Scientist: This site on a Clostridium phosphoesterase mixes greasy side chains with charged ones and exposed strand backbone. How does a minibinder cover the first while satisfying the rest?
The target is MKIAIVSDSHGDLYNLDRAIESLDNIDKIIHLGDHYEDIISLNKKYNRDIIYVAGNNDWDRGDSSLKERLIDIEGLKIFLSHGHRYGIHYGIDKLYYRAKELNADVVLFGHTHRQFYELYDGITFFNPGSIAYPRDIGPGFGLIDINQGEFTIFPMRMQSV
The starting binder, 70 residues long, is MSFFIRRKKGGKSVRVEAEIVLREDGRVDVILTVEADDEELKEEIKKEQREKVKEFLESAGLPIEEIEVR

Here is the predicted structure of the unmutated complex.
Amino acid sequence: MKIAIVSDSHGDLYNLDRAIESLDNIDKIIHLGDHYEDIISLNKKYNRDIIYVAGNNDWDRGDSSLKERLIDIEGLKIFLSHGHRYGIHYGIDKLYYRAKELNADVVLFGHTHRQFYELYDGITFFNPGSIAYPRDIGPGFGLIDINQGEFTIFPMRMQSV
Amino acid sequence: MSFFIRRKKGGKSVRVEAEIVLREDGRVDVILTVEADDEELKEEIKKEQREKVKEFLESAGLPIEEIEVR
């Protein structure tokens, strides 16, 4: 299963549209928040399976499944959180403790606008960065390949213009 | 910069960093950097990761412009 991971689009569809348009055979798109409506709107054109969580700049509509989610894909437990509730600017410690409680294999998060990849205590942490407004070297997104509980994450960048 | 993989094989560690850039023309540039304690393991990982990245990106519809493994 091939999944695109995007975050922090903040109402700017330019790079988001380019990234999704370039991809074939993507089964799902995950948006990690801060304007998740961007992927809903854009997906009218692509009709892909989408999963999203709400960021600190989103309305979660009182829906607890938008605050954070634990999903199971081919035996892989993936914890989705924008990260703002876990003080992610100060490190991954709080997010890690929540991931342990949930028996997560992978944690996908956003908020910082900085791409991040780390394996810590058997749990993989990935932030794709911001597809629109990076605070690191450039716009980022991610791809995940999942096969029967095995996975590989490919951190991606958009070419700087 | 992008990611790293710690891998034990005979008690030795490996680190892989990737820079994968989607160009404006829709093609992809790839730079992989492999650090390992053992030269034989390093060469094995370089071959393995080159093929893995290539196969996945092509299967996702991303034609590769350039791939470099360091």

Colleague: It begins by pairing its second strand with target R157 and Q159 and laying its helix across target F154. All structures and outcomes here are computed estimates, with no measurements behind them.

Scientist: What about I20M with A60E? Binder I20, in strand 2, rests on target F154 and M156; helical A60 has a backbone hydrogen bond to target D24.

Colleague: That variant scores far below the start. M20 keeps those contacts, and E60 adds target L23 and N25. An acid beside target D24 may be unwelcome, but either mutation could be responsible.

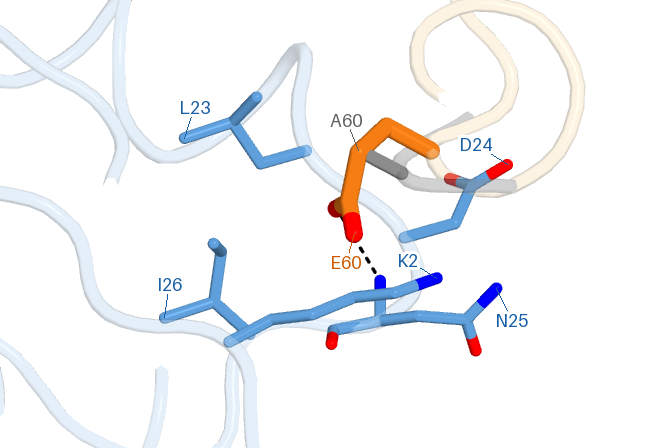
A60E near target L23, D24 and N25, with the old side chain gray, the new one orange and target residues blue. Only one of the repeated predictions is pictured each time, with dashes for its possible hydrogen bonds; the text counts only contacts that most of the models share.

Scientist: And A60I alone, at that same contact with target D24?

Colleague: The modelled interface improves, making this the incumbent, the design to beat. I60 keeps the backbone bond and reaches target K2 and L143, probably covering nonpolar surface that alanine leaves open.

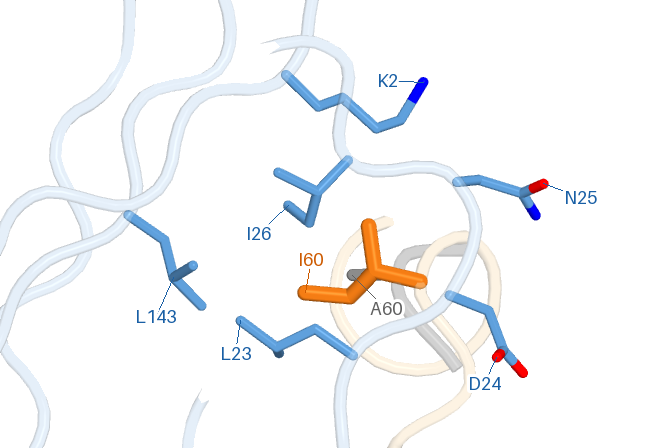
A60I with target K2, D24 and L143.

Scientist: What does F3L do? In binder strand 1, F3 lies against target Y117, F154 and P155.

Colleague: The ranking is essentially unchanged, so the incumbent stays. L3 trades target F154 for I153, suggesting that an aromatic ring is dispensable here.

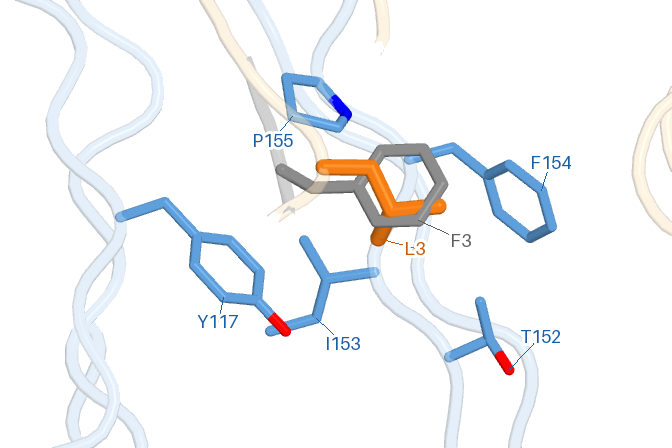
F3L with target Y117, I153, F154 and P155.

Scientist: Suppose F3I comes with I20V, altering that contact and the one on target F154 and M156?

Colleague: Predicted affinity is lower. I3 keeps only target Y117, adding a backbone hydrogen bond, and V20 loses F154. Both smaller side chains cover less, which may explain it.

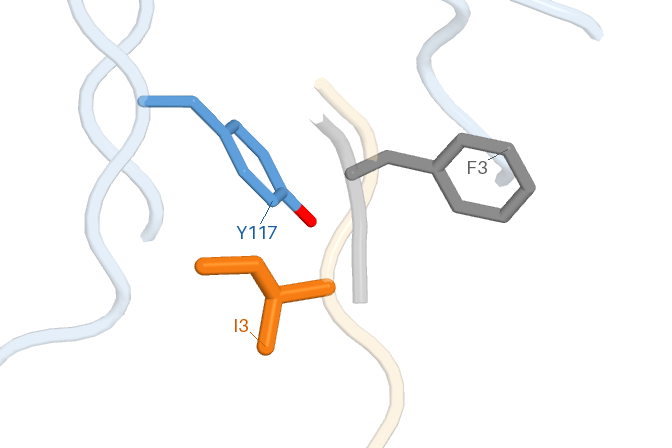
F3I beside target Y117, with the old binder laid onto the new pose.

Scientist: What about I20P, where the binder's backbone pairs with target R157?

Colleague: It ranks far worse, and no reliable binding arrangement emerges. Proline lacks an amide hydrogen and restricts the backbone, so it plausibly disturbs the strand.

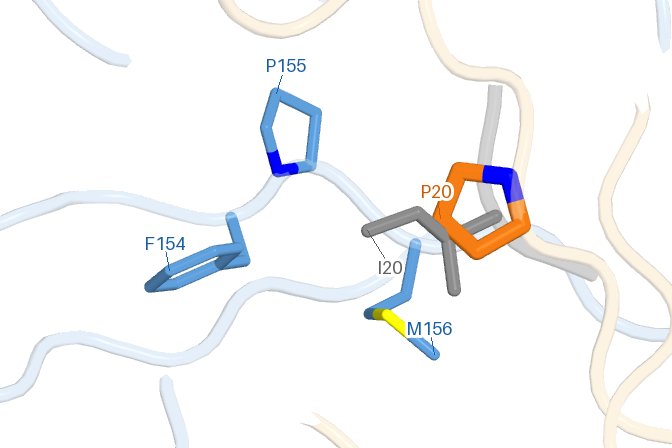
I20P with target F154, P155 and M156.

Scientist: Consider S2V, F3Y, V53M and F56I. Binder S2 grazes target Q115 and P155, beside F3's patch. In the helix, V53 touches target F154, while F56 spans K2, L143, D145 and F154.

Colleague: The modelled interface deteriorates sharply. V2 and Y3 only brush the target, M53 has no lasting contact, and I56 retains just F154. Losing the broad ring at 56 is a plausible cause, though not an isolated one.

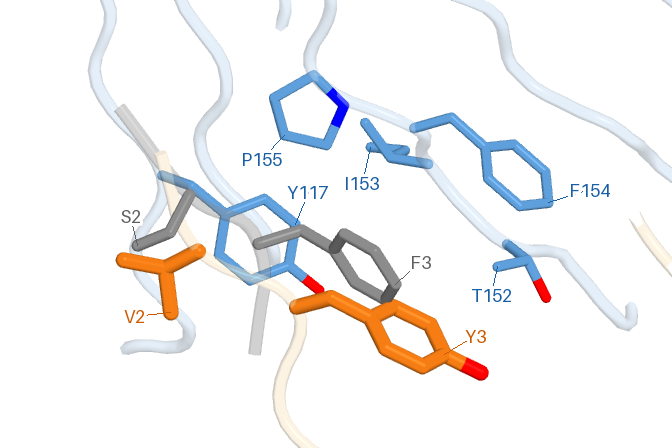
F3Y and S2V with target Y117, T152, I153 and P155.

Scientist: And V53L by itself, over target F154?

Colleague: It scores below the incumbent. L53 still touches target F154, but binder F3 and K52 lose packing against target Y117 and T152. The longer side chain may displace its neighbours.

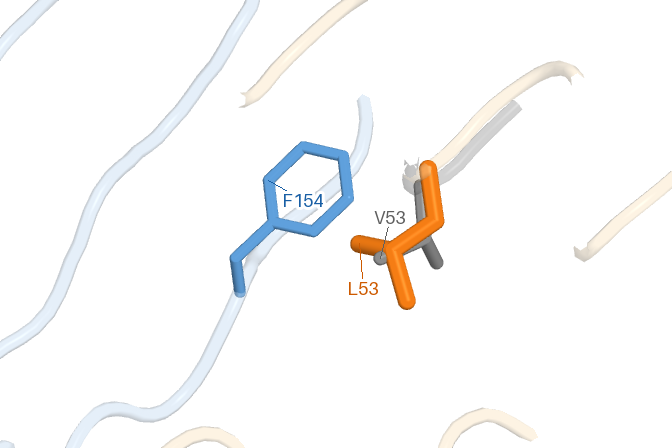
V53L with target F154.

Scientist: What of I5M, V21L, E24A and L57F? Binder I5 and helical L57 lack stable target contacts. V21, in strand 2, touches target Q159; loop residue E24 hydrogen-bonds to Y14 and Q159 and forms a salt bridge with R18.

Colleague: Predicted affinity is higher, and all four carry forward. F57 reaches target F154 and M156, L21 extends along R157, M158 and Q159, and M5 skims Y117. A24 keeps only the backbone bond to Q159. Added packing may outweigh the lost polar contacts, but the credit cannot be divided.

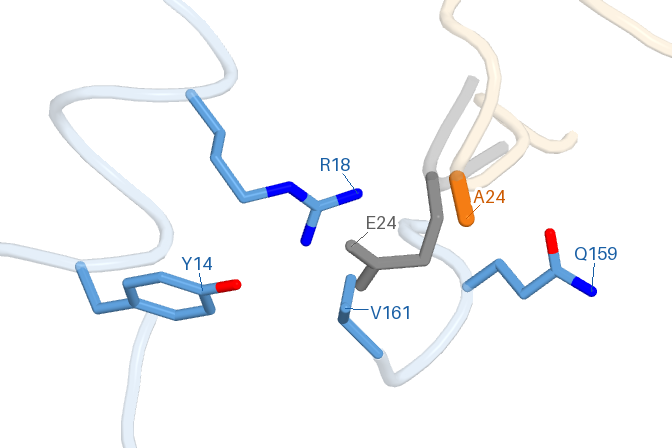
E24A with target Y14, R18, Q159 and V161.

Scientist: Now F3L with R23L? Binder F3 contacts target Y117, T152, I153 and P155; R23, in strand 2, hardly meets target R18 and Q159.

Colleague: The pair ranks better and becomes the incumbent. L3 sits on target Y117 and E118, binder R6 gains a hydrogen bond to target L119's backbone, and binder L23 stays peripheral. Removing a positive charge near target R18 might help. F3L alone was neutral, though in a different background.

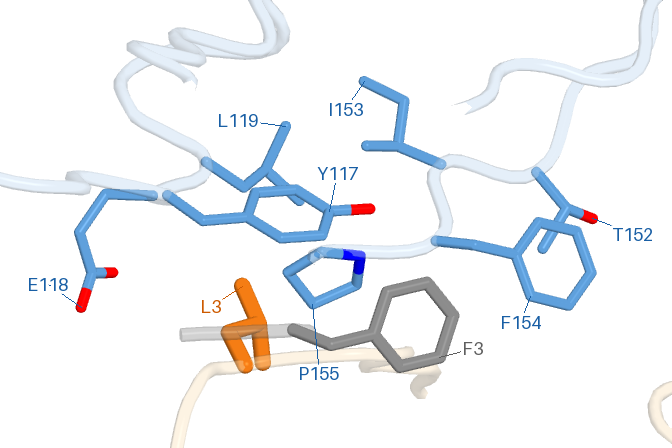
F3L with target Y117, E118, L119 and P155.

Scientist: How about S2Q, L22F, V53M and G61N? Binder S2 touches target P155, and L22 touches F141 while pairing with R157 and Q159. Binder V53 grazes target F154; loop residue G61 grazes S22 and D24.

Colleague: This variant scores far below the incumbent. Yet F22 adds target R18, A19, S22 and M158, Q2 adds Q115, M53 settles on F154 and N61 brushes N25. Binder strand 1 loses contacts with target Y117, E118 and T152, so the added bulk may shift the fit.

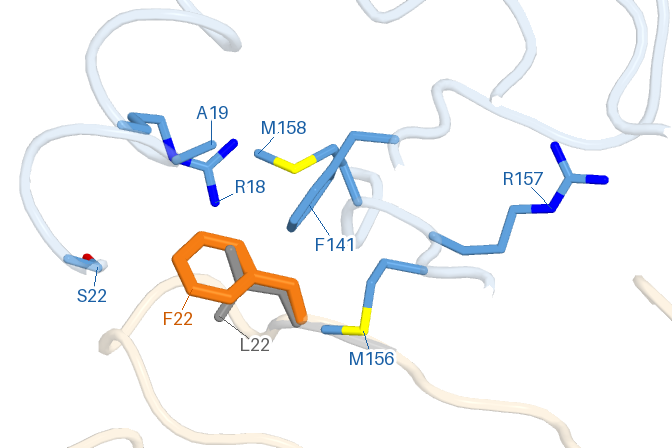
L22F with target R18, A19, S22, F141 and M158.

Scientist: Take I20T, L21T, L22R and I60K. Those binder strand residues cover target F141, F154 and M156 through Q159, and I60 leans on target K2.

Colleague: Predicted affinity is far lower, with no trustworthy placement of the binder. Polar groups replace hydrophobic ones, probably making burial costly, and K60 could repel target K2.

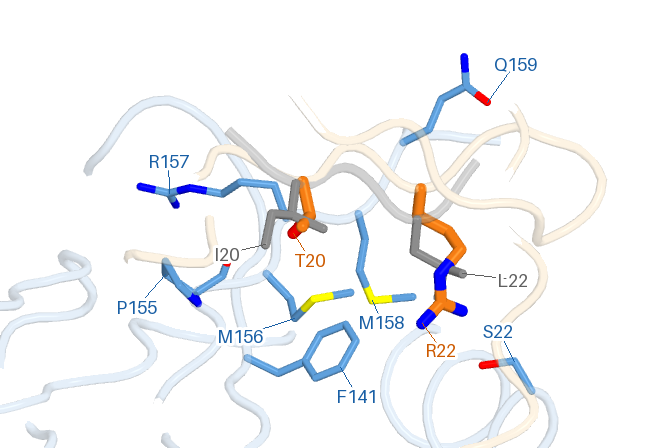
L22R and I20T near target F141, M156 and R157, with the variant laid onto the earlier design's pose.

Scientist: And R6P? Binder R6, in strand 1, hydrogen-bonds to target L119's backbone.

Colleague: The modelled interface deteriorates. P6 touches target L119 without that bond, and binder L3 leaves target E118. Proline cannot donate a hydrogen bond, which likely matters here.

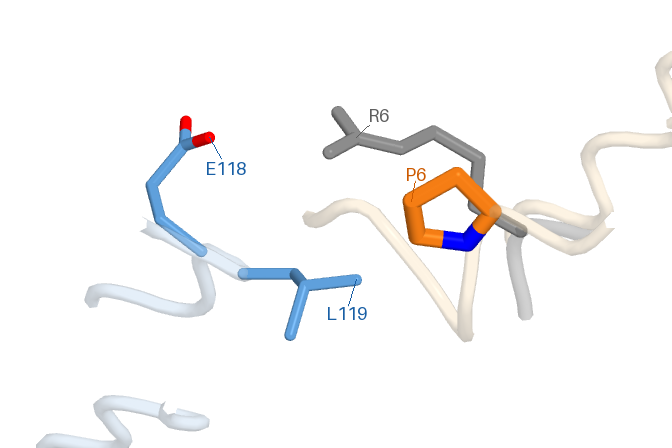
R6P with target E118 and L119.

Scientist: What does I20P do in this incumbent, where I20 still covers target F154 and M156?

Colleague: It ranks far worse. P20 keeps a backbone bond to target R157 and touches P155 and M156, but loses F154, as does binder F4. Lost packing may therefore matter alongside backbone strain.

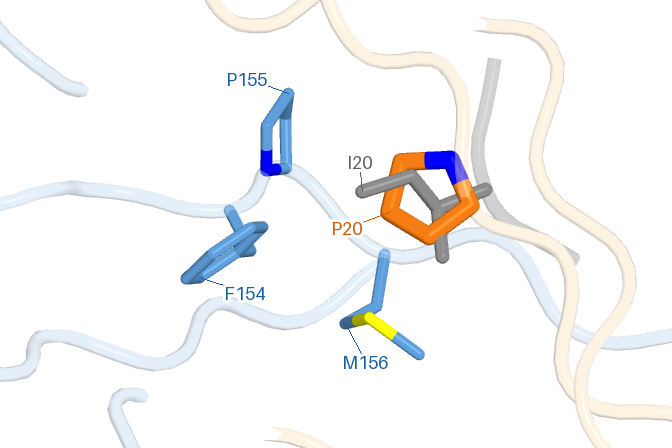
I20P with target F154, P155 and M156.

Scientist: What about F57V with L62V? Binder F57 covers target F154 and M156, and L62, in a loop, lies on target S22 and L23.

Colleague: Together they score far below the incumbent. V57 makes no sustained contact and V62 only skims its partners. Valine seems too short, though the two effects are not separated.

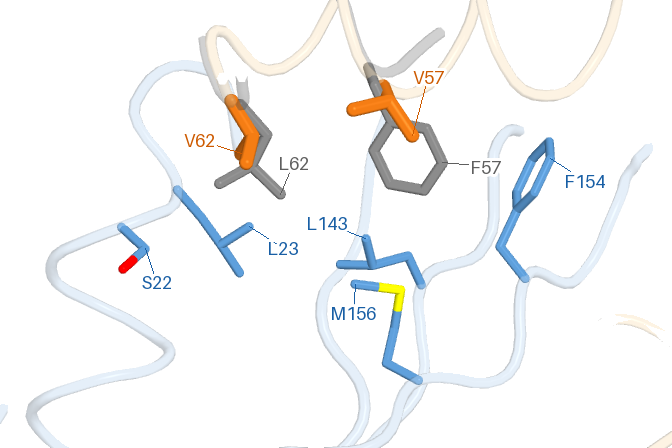
L62V and F57V with target S22, L23, F154 and M156.

Scientist: And F4V? In binder strand 1, F4 rests on target T152 and F154 and bonds through its backbone to Y117.

Colleague: Predicted affinity is lower. V4 keeps that bond and leans on target Y117, but gives up T152 and F154, while binder R6 loses its bond. The ring probably helps seat this strand.

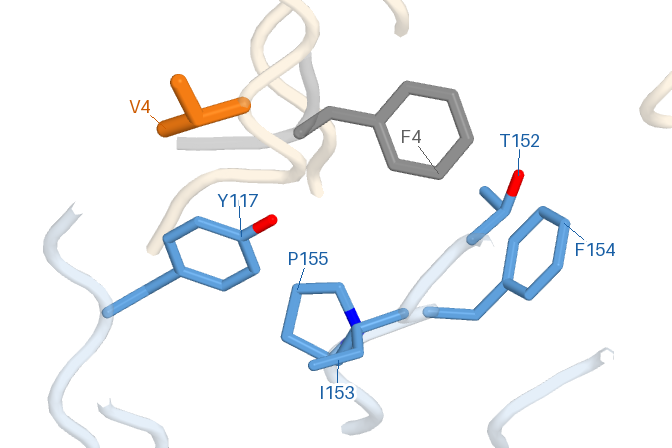
F4V with target Y117, T152 and F154.

Scientist: Suppose I20P, over target F154 and M156, is paired with K52R? Helical K52 scarcely reaches target T152.

Colleague: The variant ranks worse. R52 packs against target T152 and hydrogen-bonds to it, while P20 again trades F154 for P155. The drop is smaller than with I20P alone, so arginine may partly compensate.

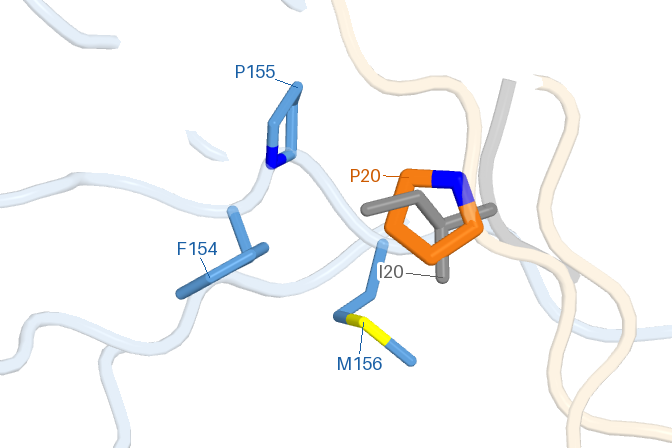
I20P with target F154, P155 and M156.

Scientist: What about S2G, L23R, A24P and K54E? Binder S2 touches target P155, binder L23 skirts target R18 and Q159, and A24's backbone bonds to Q159. Helical K54 has no regular target partner.

Colleague: The modelled interface deteriorates. G2 loses target P155, and P24 touches Q159 and V161 but forfeits the hydrogen bond. R23 stays marginal and E54 uninvolved. The lost contacts may contribute, but no mutation is tested alone.

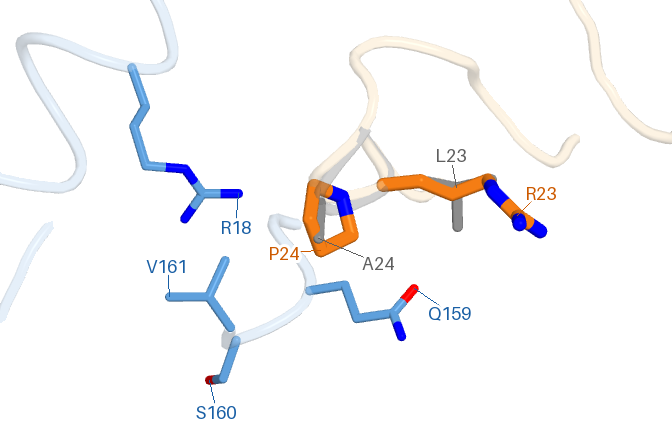
A24P and L23R with target R18, Q159 and V161.

Scientist: Which design comes out best overall?

Colleague: The one carrying F3L, I5M, V21L, R23L, E24A, L57F and A60I. It scores far above the start, with a confidently predicted interface.
Its sequence is MSLFMRRKKGGKSVRVEAEILLLADGRVDVILTVEADDEELKEEIKKEQREKVKEFFESIGLPIEEIEVR

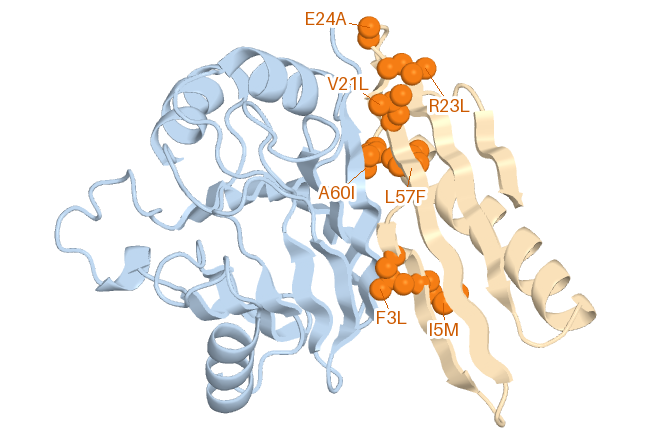
The final complex, with the target pale blue, the binder pale orange and side chains that differ from the start as orange spheres.

Scientist: So what does this target want from a binder?

Colleague: The predictions favor backbone pairing from binder I20, L22 and A24 to target R157 and Q159, with hydrophobic side chains at 20 through 22. Around target F154 they favor binder I20 and aromatic rings at 4, 56 and 57, with compact valine at 53. Binder I60 covers target K2, L62 reaches target S22 and L23, and R6 donates a hydrogen bond to target L119. Single mutations support positions 4, 6, 20, 53 and 60; the other preferences rest on contacts and grouped changes. The predictions disfavor proline at 6 or 20, shrinking the main packing residues, and variants that put charges at 22 or 60.